# A nanobody against a DUF4440 domain-containing protein from Microbacterium

Target sequence: MIDTITDVADRIRDAEIALLTSSVRQDARRLRELLHPDFTEIGRSGRMWTRADLLVDLVEEPTRATPDTDEWTFQPLGADAVLVTFRVIAGSRISRHSSIWDTTGDEPTLRFHQGTDLSDGTRP

Starting nanobody, numbered sequentially along the chain: EVQLVESGGGLVQPGRSLTLSCAASGFTFSSKDMGWYRQAPGKQRELVAAIVGGSTDYADSVKGRFTISRDNAKNSIYLQMNSLRPEDTALYYCAANFGPRTPDYWGQGTQVTVSS

The two are predicted to dock like this:
Amino acid sequence: MIDTITDVADRIRDAEIALLTSSVRQDARRLRELLHPDFTEIGRSGRMWTRADLLVDLVEEPTRATPDTDEWTFQPLGADAVLVTFRVIAGSRISRHSSIWDTTGDEPTLRFHQGTDLSDGTRP
Amino acid sequence: EVQLVESGGGLVQPGRSLTLSCAASGFTFSSKDMGWYRQAPGKQRELVAAIVGGSTDYADSVKGRFTISRDNAKNSIYLQMNSLRPEDTALYYCAANFGPRTPDYWGQGTQVTVSS
């Protein structure tokens, strides 16, 4: 079945929000479903994370409320990938995020992600 | 339950030293990046020192005076603070990073006051 671009974007948005949700972040099975085997991520500190790193480390993360998100964009990069950008609002901290989702399989999987804190997070 | 418990703060005279400790529990300590933050009255919380993947990083204002260290056998990190100045007065927080996308988890903090 061929999904529409809007349907794929909706599924990607839901998957990104799931990856911000503690119960999903703490669930190795859900992470394996959402993360491409070759997934890598650059954290806000500049540290590189792999799928294997997340599967080991996130299960111990304290439970938190899912942060708010806004300013979503979805940009197809040919037939097989979508570039996604969005904002995450966690209390007074705001960050911008970019992701590349692989859409070659039945469900989209996250191939790459990087988040950057906004410069106004340094405001006094 | 994840806990980060800071200790070792207090009132000290300028030029003196203090060692802060942070005891961690409830998680696999050796796999987590750790650090110290501080917040002075009326200021934003700032990174003081961090251990990320075996490398250390320091704020410019403390470089050469403060040393962060990690003891995985004791599930603890330390901040050795030498040559303390009044501007080092702040609430000092231990922090742990469990993954990208979300803020660090912080302890309750320990107060350091540097005053004559």
């Amino acid at each position: 079945m061929i999904d529409t671009i809007t349907d794929v974007a909706d599924r990607i948005r839901d998957a990104e929000i799931a990856l911000l949700t503690s119960s999903v972040r703490q669930d190795a099975r859900r992470l394996r479903e959402l993360l491409h085997p070759d997934f890598t991520e650059i954290g806000r500190s500049g540290r590189m994370w792999t799928r294997a790193d997340l599967l080991v480390d996130l299960v111990e993360e304290p439970t938190r409320a899912t942060p708010d998100t806004d300013e979503w964009t979805f940009q197809p990069l040919g037939a097989d990938a979508v570039l996604v950008t969005f904002r995450v609002i966690a209390g007074s901290r705001i960050s911008r995020h970019s992701s590349i989702w692989d859409t070659t399989g039945d469900e989209p999987t996250l191939r790459f992600h990087q988040g950057t804190d906004l410069s106004d997070g340094t405001r006094p | 339950e994840v806990q980060l418990v800071e200790s070792g703060g207090g009132l000290v005279q300028p030029g003196r030293s203090l060692t802060l400790s942070c005891a961690a529990s409830g998680f696999t300590f050796s796999s987590k990046d750790m650090g110290w933050y501080r917040q002075a009255p009326g200021k934003q919380r700032e990174l003081v020192a961090a251990i990320v993947g075996g490398s250390t990083d320091y704020a410019d204002s403390v470089k050469g005076r403060f040393t962060i260290s990690r003891d995985n056998a004791k599930n603890s990190i330390y901040l050795q603070m030498n040559s303390l100045r009044p501007e080092d007065t702040a609430l000092y927080y231990c922090a742990a990073n469990f993954g990208p996308r979300t803020p660090d988890y912080w302890g309750q903090g320990t107060q350091v006051t540097v005053s004559s």

All structures and binding effects described here came from computation, not experiment.

## CDR3 and the neighboring CDR1

The first variant, T102L, replaced a CDR3 threonine that hydrogen-bonded to target Glu61 and Arg64. The modelled interaction got stronger, and this became the running best. Leu102 lay against target Arg25, Arg64 and Pro67, suggesting that the proline ring and the arginines' carbon stems suited a nonpolar partner.

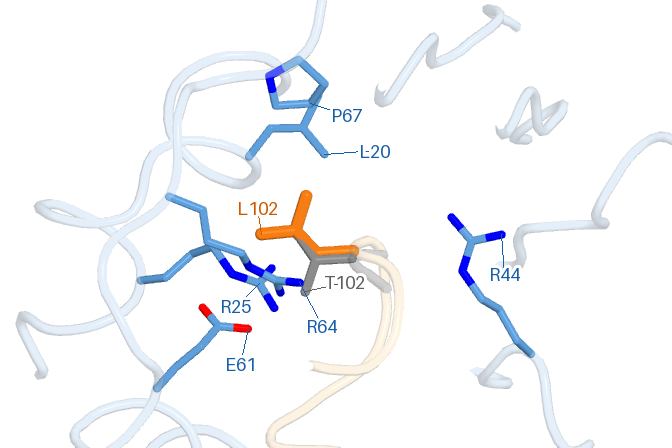
T102L near target Arg25, Arg64 and Pro67, with the old side chain gray, the new one orange and target residues blue. Throughout, dashed lines are the polar contacts of just the one model drawn; the text follows the consensus of the predictions, so the two can differ.

D33E+D104N changed two binder aspartates: Asp33, salt-bridged to target Arg47, and Asp104, which had a backbone hydrogen bond to target Arg64. The prediction hardly moved, and neither edit was kept. Both contacts survived, which may explain the tie, although Glu33 added a hydrogen bond to target Ser45.

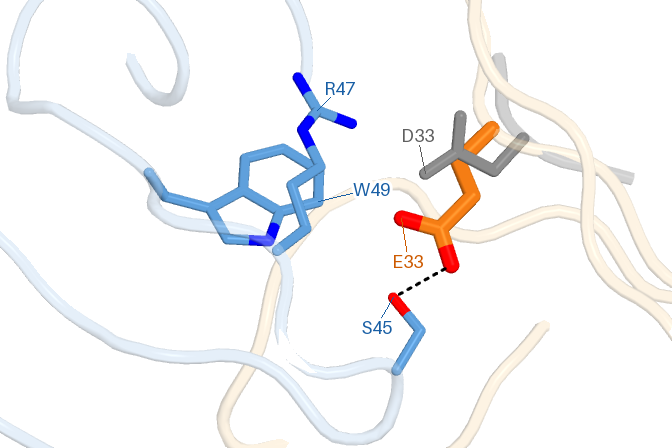
D33E beside target Ser45, Arg47 and Trp49.

S31N+P100L replaced a serine that grazed target Asp57 and a proline that rested on target Glu41 and Trp49. The predicted loss was large. Asn31 made little contact, while Leu100 reached target Leu54 and Leu58 but left Trp49, and binder Arg101 lost its salt bridge to target Glu41. The leucine may have unsettled the loop, but the two edits were not separated.

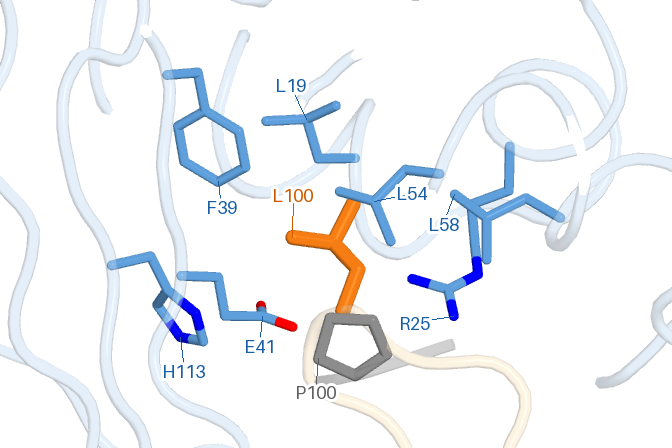
P100L among target Arg25, Glu41, Leu54 and Leu58.

D33E alone lengthened the acid paired with target Arg47 by one carbon. It was computed to be strongly unfavorable. The nanobody could not be placed reliably, so no contacts explained why an edit tolerated alongside D104N fared so differently by itself.

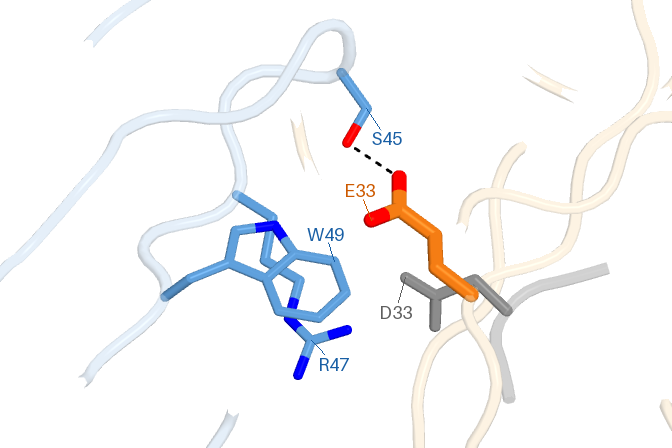
D33E with target Ser45, Arg47 and Trp49.

## CDR3 from its tip to its base

R101G removed a side chain that formed salt bridges with target Glu16 and Glu41 and lay against Leu19, Leu20 and His113. The modelled interaction was essentially unchanged, and the running best kept its arginine. Gly101 retained only a backbone hydrogen bond to target Arg44. Perhaps the cost of burying a positive charge near target Arg25 had offset the arginine's many contacts.

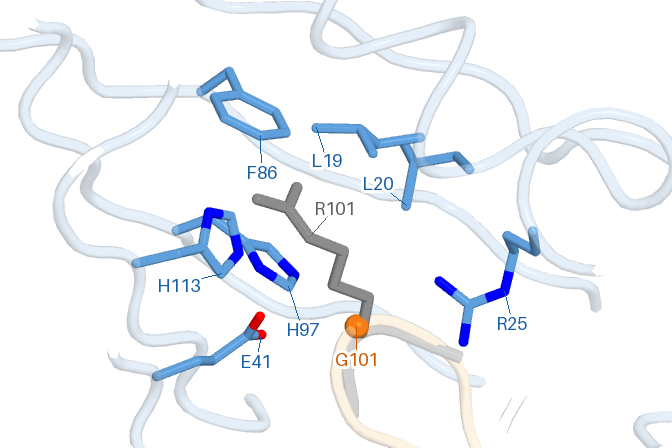
R101G near target Leu19, Leu20, Arg25, Glu41 and His113.

F98N+P100L exchanged the phenylalanine covering target Glu60, Glu61 and Pro62, along with the proline on target Glu41 and Trp49. This variant was far inferior by the score and gave no trustworthy binding geometry. Losing both an aromatic surface and a backbone restraint could have been responsible, in unknown proportions.

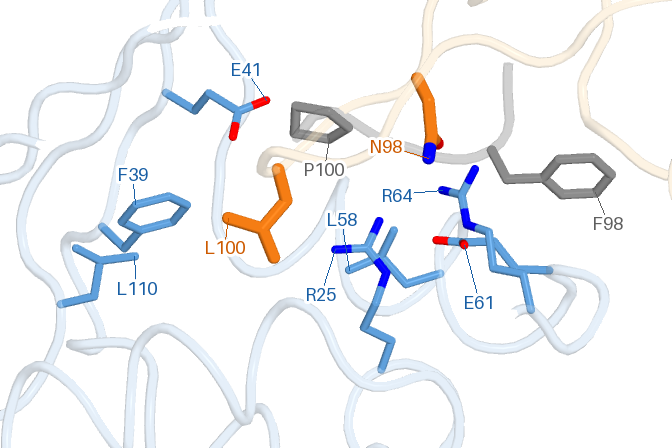
F98N+P100L near target Arg25, Glu41, Leu58 and Glu61.

G99L added a side chain where glycine had only brushed target Arg25, Trp49 and Leu58. The modelled interface deteriorated. Leu99 found little to touch, while binder Phe27 and Thr28 lost contacts with target Glu60. Accommodating the bulk in CDR3 probably disturbed CDR1.

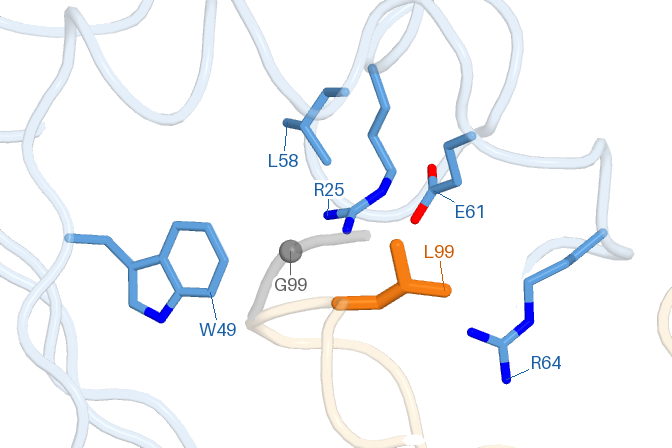
G99L amid target Arg25, Trp49, Leu58 and Glu61.

P103L replaced a proline that sat against target Ala90 and made a backbone hydrogen bond to target Arg64. A large predicted loss followed. With no dependable pose to inspect, the cause remained uncertain, though proline's ring restricts the backbone and may have held the loop in shape.

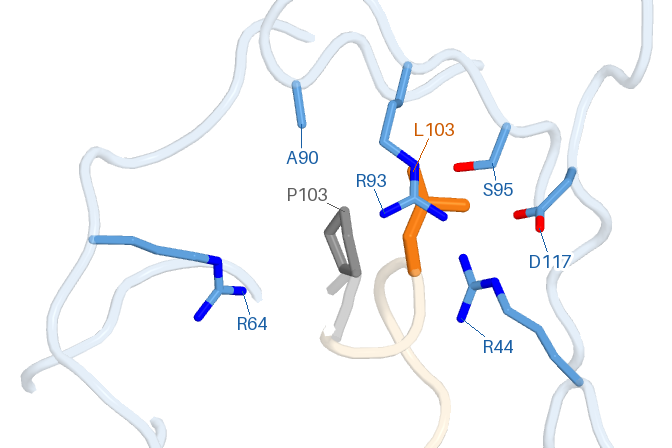
P103L near target Arg64, Ala90 and Arg93.

Y105I put a branched aliphatic residue in place of the tyrosine leaning on target Pro62. The result was about level by the score, and the edit was not carried forward. Ile105 still covered Pro62 and also met target Arg64, so nonpolar contact seemed sufficient here without an aromatic ring.

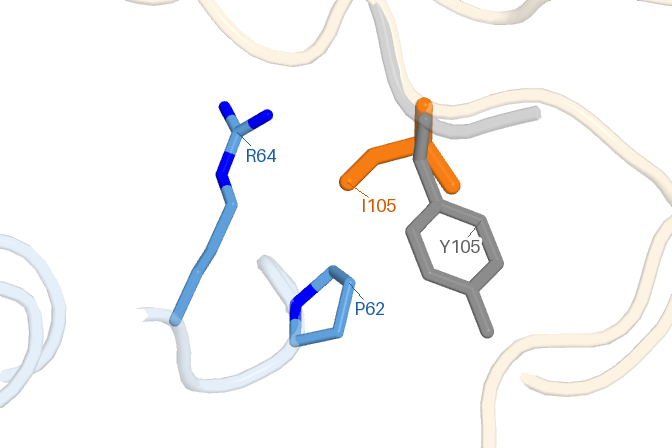
Y105I beside target Pro62 and Arg64.

## CDR1 and CDR2 at target Ser45 and Arg47

D33E+V52Y altered the aspartate bridging to target Arg47 and a CDR2 valine touching target Ser45. The pair brought a large predicted gain and became the running best, with Leu102 retained. Glu33 kept the salt bridge and hydrogen-bonded to Ser45, while Tyr52 lay against Arg47. In the binder's framework, Gln44 engaged target Ser119 and Leu47 met target Ser45, although binder Arg101 lost its bridge to target Glu41.

Aromatic rings pair well with arginine's flat charged group, and the tyrosine may have steadied Arg47 for the longer acid. Since D33E alone had fared badly, Tyr52 appeared decisive in this pairing, but it was never tested without Glu33.

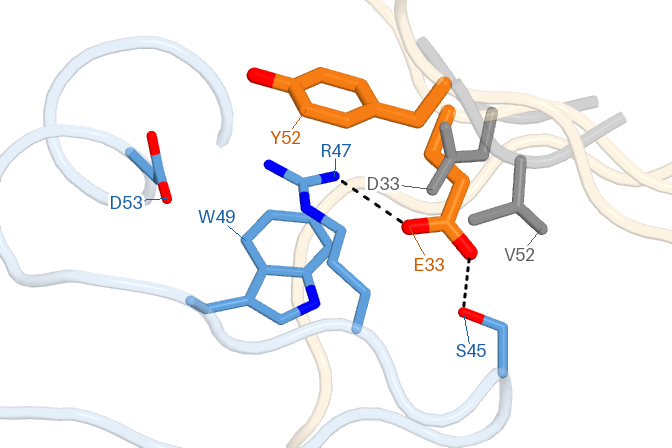
D33E+V52Y around target Ser45, Arg47 and Trp49.

D57I changed the binder's own Asp57, a CDR2 residue in marginal contact with target Ser45. The modelled interaction got weaker. Ile57 sat more closely against Ser45, but binder Gln44 lost its hydrogen bond to target Ser119 and its contact with Asp120. The local packing may have come at the framework's expense.

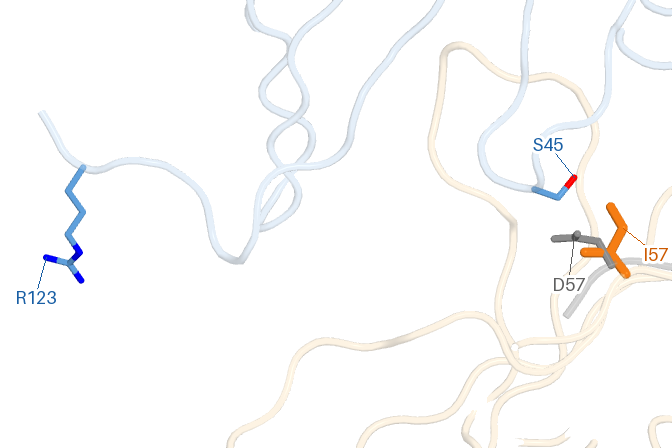
D57I near target Ser45 and Arg123.

## CDR3 around target Glu41 and Arg44

R101G+P103G removed the arginine contacting target Glu16, Leu19 and His113, and the proline lying on target Ala90 and Arg93. The modelled interface deteriorated sharply. Both glycines made only glancing contacts, the nanobody shifted, and its Gln44 left target Ser119 and Asp120. Two added glycines plausibly made the loop too flexible, although R101G had been tolerated in the earlier running best.

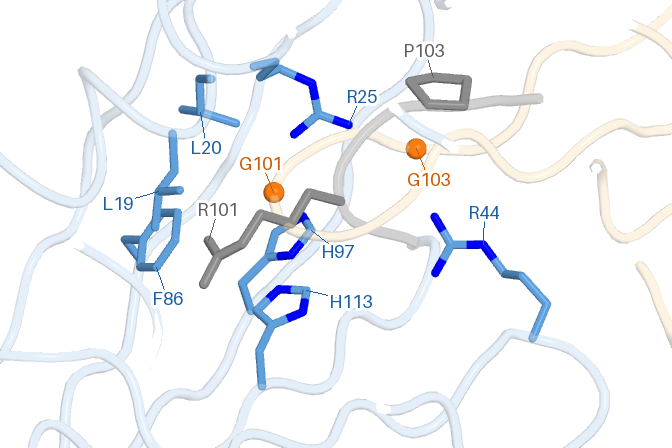
R101G+P103G near target Leu19, Leu20, Arg44 and His113.

D57I+P100L replaced the aspartate skirting target Ser45 and the proline now seated on target Glu41, Gly43 and Trp49. The combination was computed to be unfavorable. Ile57 contacted target Ser45 and Arg47, and Leu100 reached target Leu19, Phe39, Leu54 and Leu58. However, the pose moved and binder Thr28 lost its hydrogen bonds to target Glu60, which may have outweighed the added hydrophobic contact.

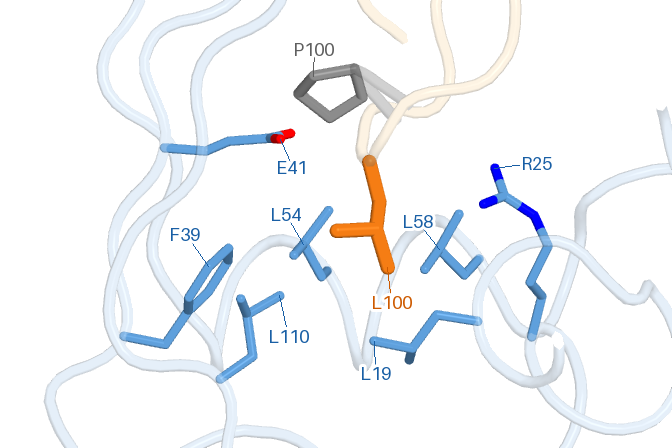
P100L among target Leu19, Phe39, Leu54 and Leu58.

G99L+D104N changed the glycine lying loosely near target Arg25 and Leu58, and the aspartate now salt-bridged to target Arg44. The variant was markedly inferior by the score. Leu99 pressed against target Arg25, Leu58 and Glu61, while Asn104 traded the salt bridge for a backbone hydrogen bond to target Arg93. The nanobody shifted, losing CDR1 contacts with target Glu60. Added bulk and lost charge could both have contributed.

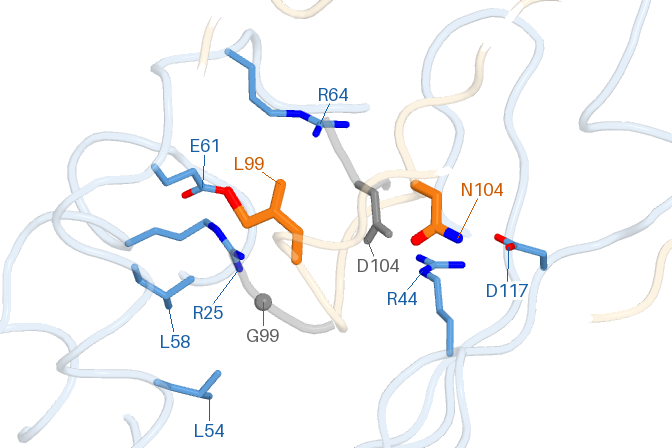
G99L+D104N near target Arg25, Arg44, Leu58 and Glu61.

P100L was then made alone, replacing the proline that contacted target Glu41, Gly43 and Trp49 and had a backbone hydrogen bond to Arg44. The modelled interaction got much weaker. Leu100 again entered the hydrophobic cluster around target Phe39, but its backbone bonded to target Arg25 and Glu41 instead, and binder Gln44 lost its hydrogen bond to target Ser119. Reaching the cluster apparently required a costly rearrangement of the loop.

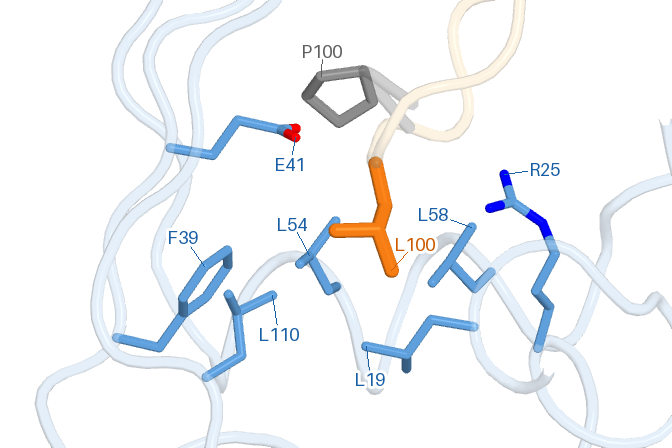
P100L with target Leu19, Arg25, Phe39 and Glu41.

P100L+D104N changed that same proline on target Trp49 together with the aspartate paired with target Arg44. The outcome was a large predicted loss. Leu100 occupied the same cluster, Asn104 only skimmed target Arg64, and binder Glu33 lost its salt bridge to target Arg47. Given its effect alone, the leucine could have accounted for much of this.

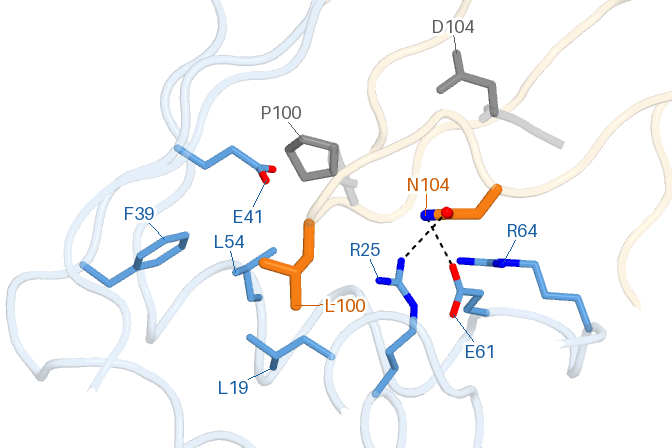
P100L+D104N near target Phe39, Glu41, Leu54 and Arg64.

D104N by itself neutralized the binder's salt-bridge partner for target Arg44 while preserving its size. It was computed to be unfavorable. Asn104 still hydrogen-bonded to Arg44, but binder Gln44 lost contacts with target Ser119 and Asp120. The charge probably mattered once the salt bridge had formed, which would fit the earlier tie for D33E+D104N, when there was no such bridge to lose.

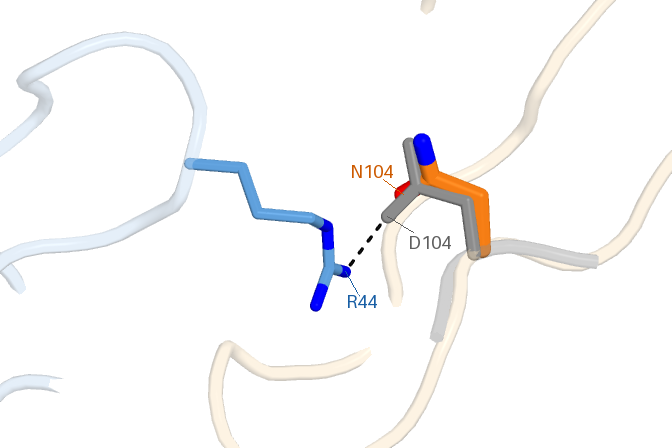
D104N beside target Arg44.

P103G took away the ring resting on target Ala90 and Arg93. The modelled interface deteriorated. Gly103 kept the backbone hydrogen bond to target Arg64 but lost the packing, and binder Pro100 and Leu102 lost their backbone bonds to target Arg44. With leucine also disfavored here, proline's shape and rigidity seemed to count. The loss was smaller than for R101G+P103G, suggesting that binder Arg101 helped, at least once this proline was gone.

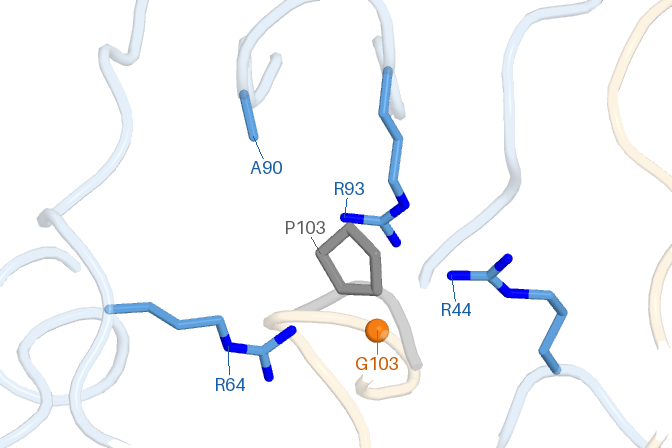
P103G near target Arg44, Arg64, Ala90 and Arg93.

## The interface as a whole

The overall best design carried D33E+V52Y+T102L. It was far superior to the start by the score, and its interface was predicted with confidence.

Final sequence: EVQLVESGGGLVQPGRSLTLSCAASGFTFSSKEMGWYRQAPGKQRELVAAIYGGSTDYADSVKGRFTISRDNAKNSIYLQMNSLRPEDTALYYCAANFGPRLPDYWGQGTQVTVSS

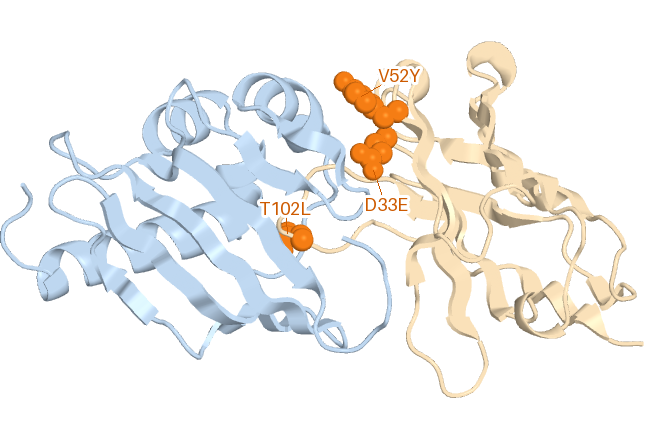
The final complex, with the target pale blue, the binder pale orange and the side chains changed by D33E+V52Y+T102L as orange spheres.

The predictions favored a nonpolar leucine at binder position 102, against target Arg25, Arg64 and Pro67, and an aromatic Tyr52 together with an acidic Glu33 at target Arg47. In CDR3 they preferred glycine at 99, prolines at 100 and 103, and a negative charge at 104 where it could reach target Arg44. Binder position 105 accepted isoleucine, and Arg101 appeared dispensable in one setting only.

Binder Phe27, Thr28, Lys32 and Phe98 held the target stretch from Asp57 to Pro62, while framework Gln44 met target Ser119 and Asp120. None was edited alone, but lost CDR1 or Gln44 contacts often accompanied predicted losses. The predictions argued against leucine at binder positions 99, 100 or 103, glycine at 103, isoleucine at 57, and D33E on its own. Overall, they favored added hydrophobic contact only where it left the CDR3 backbone and these outlying contacts largely in place.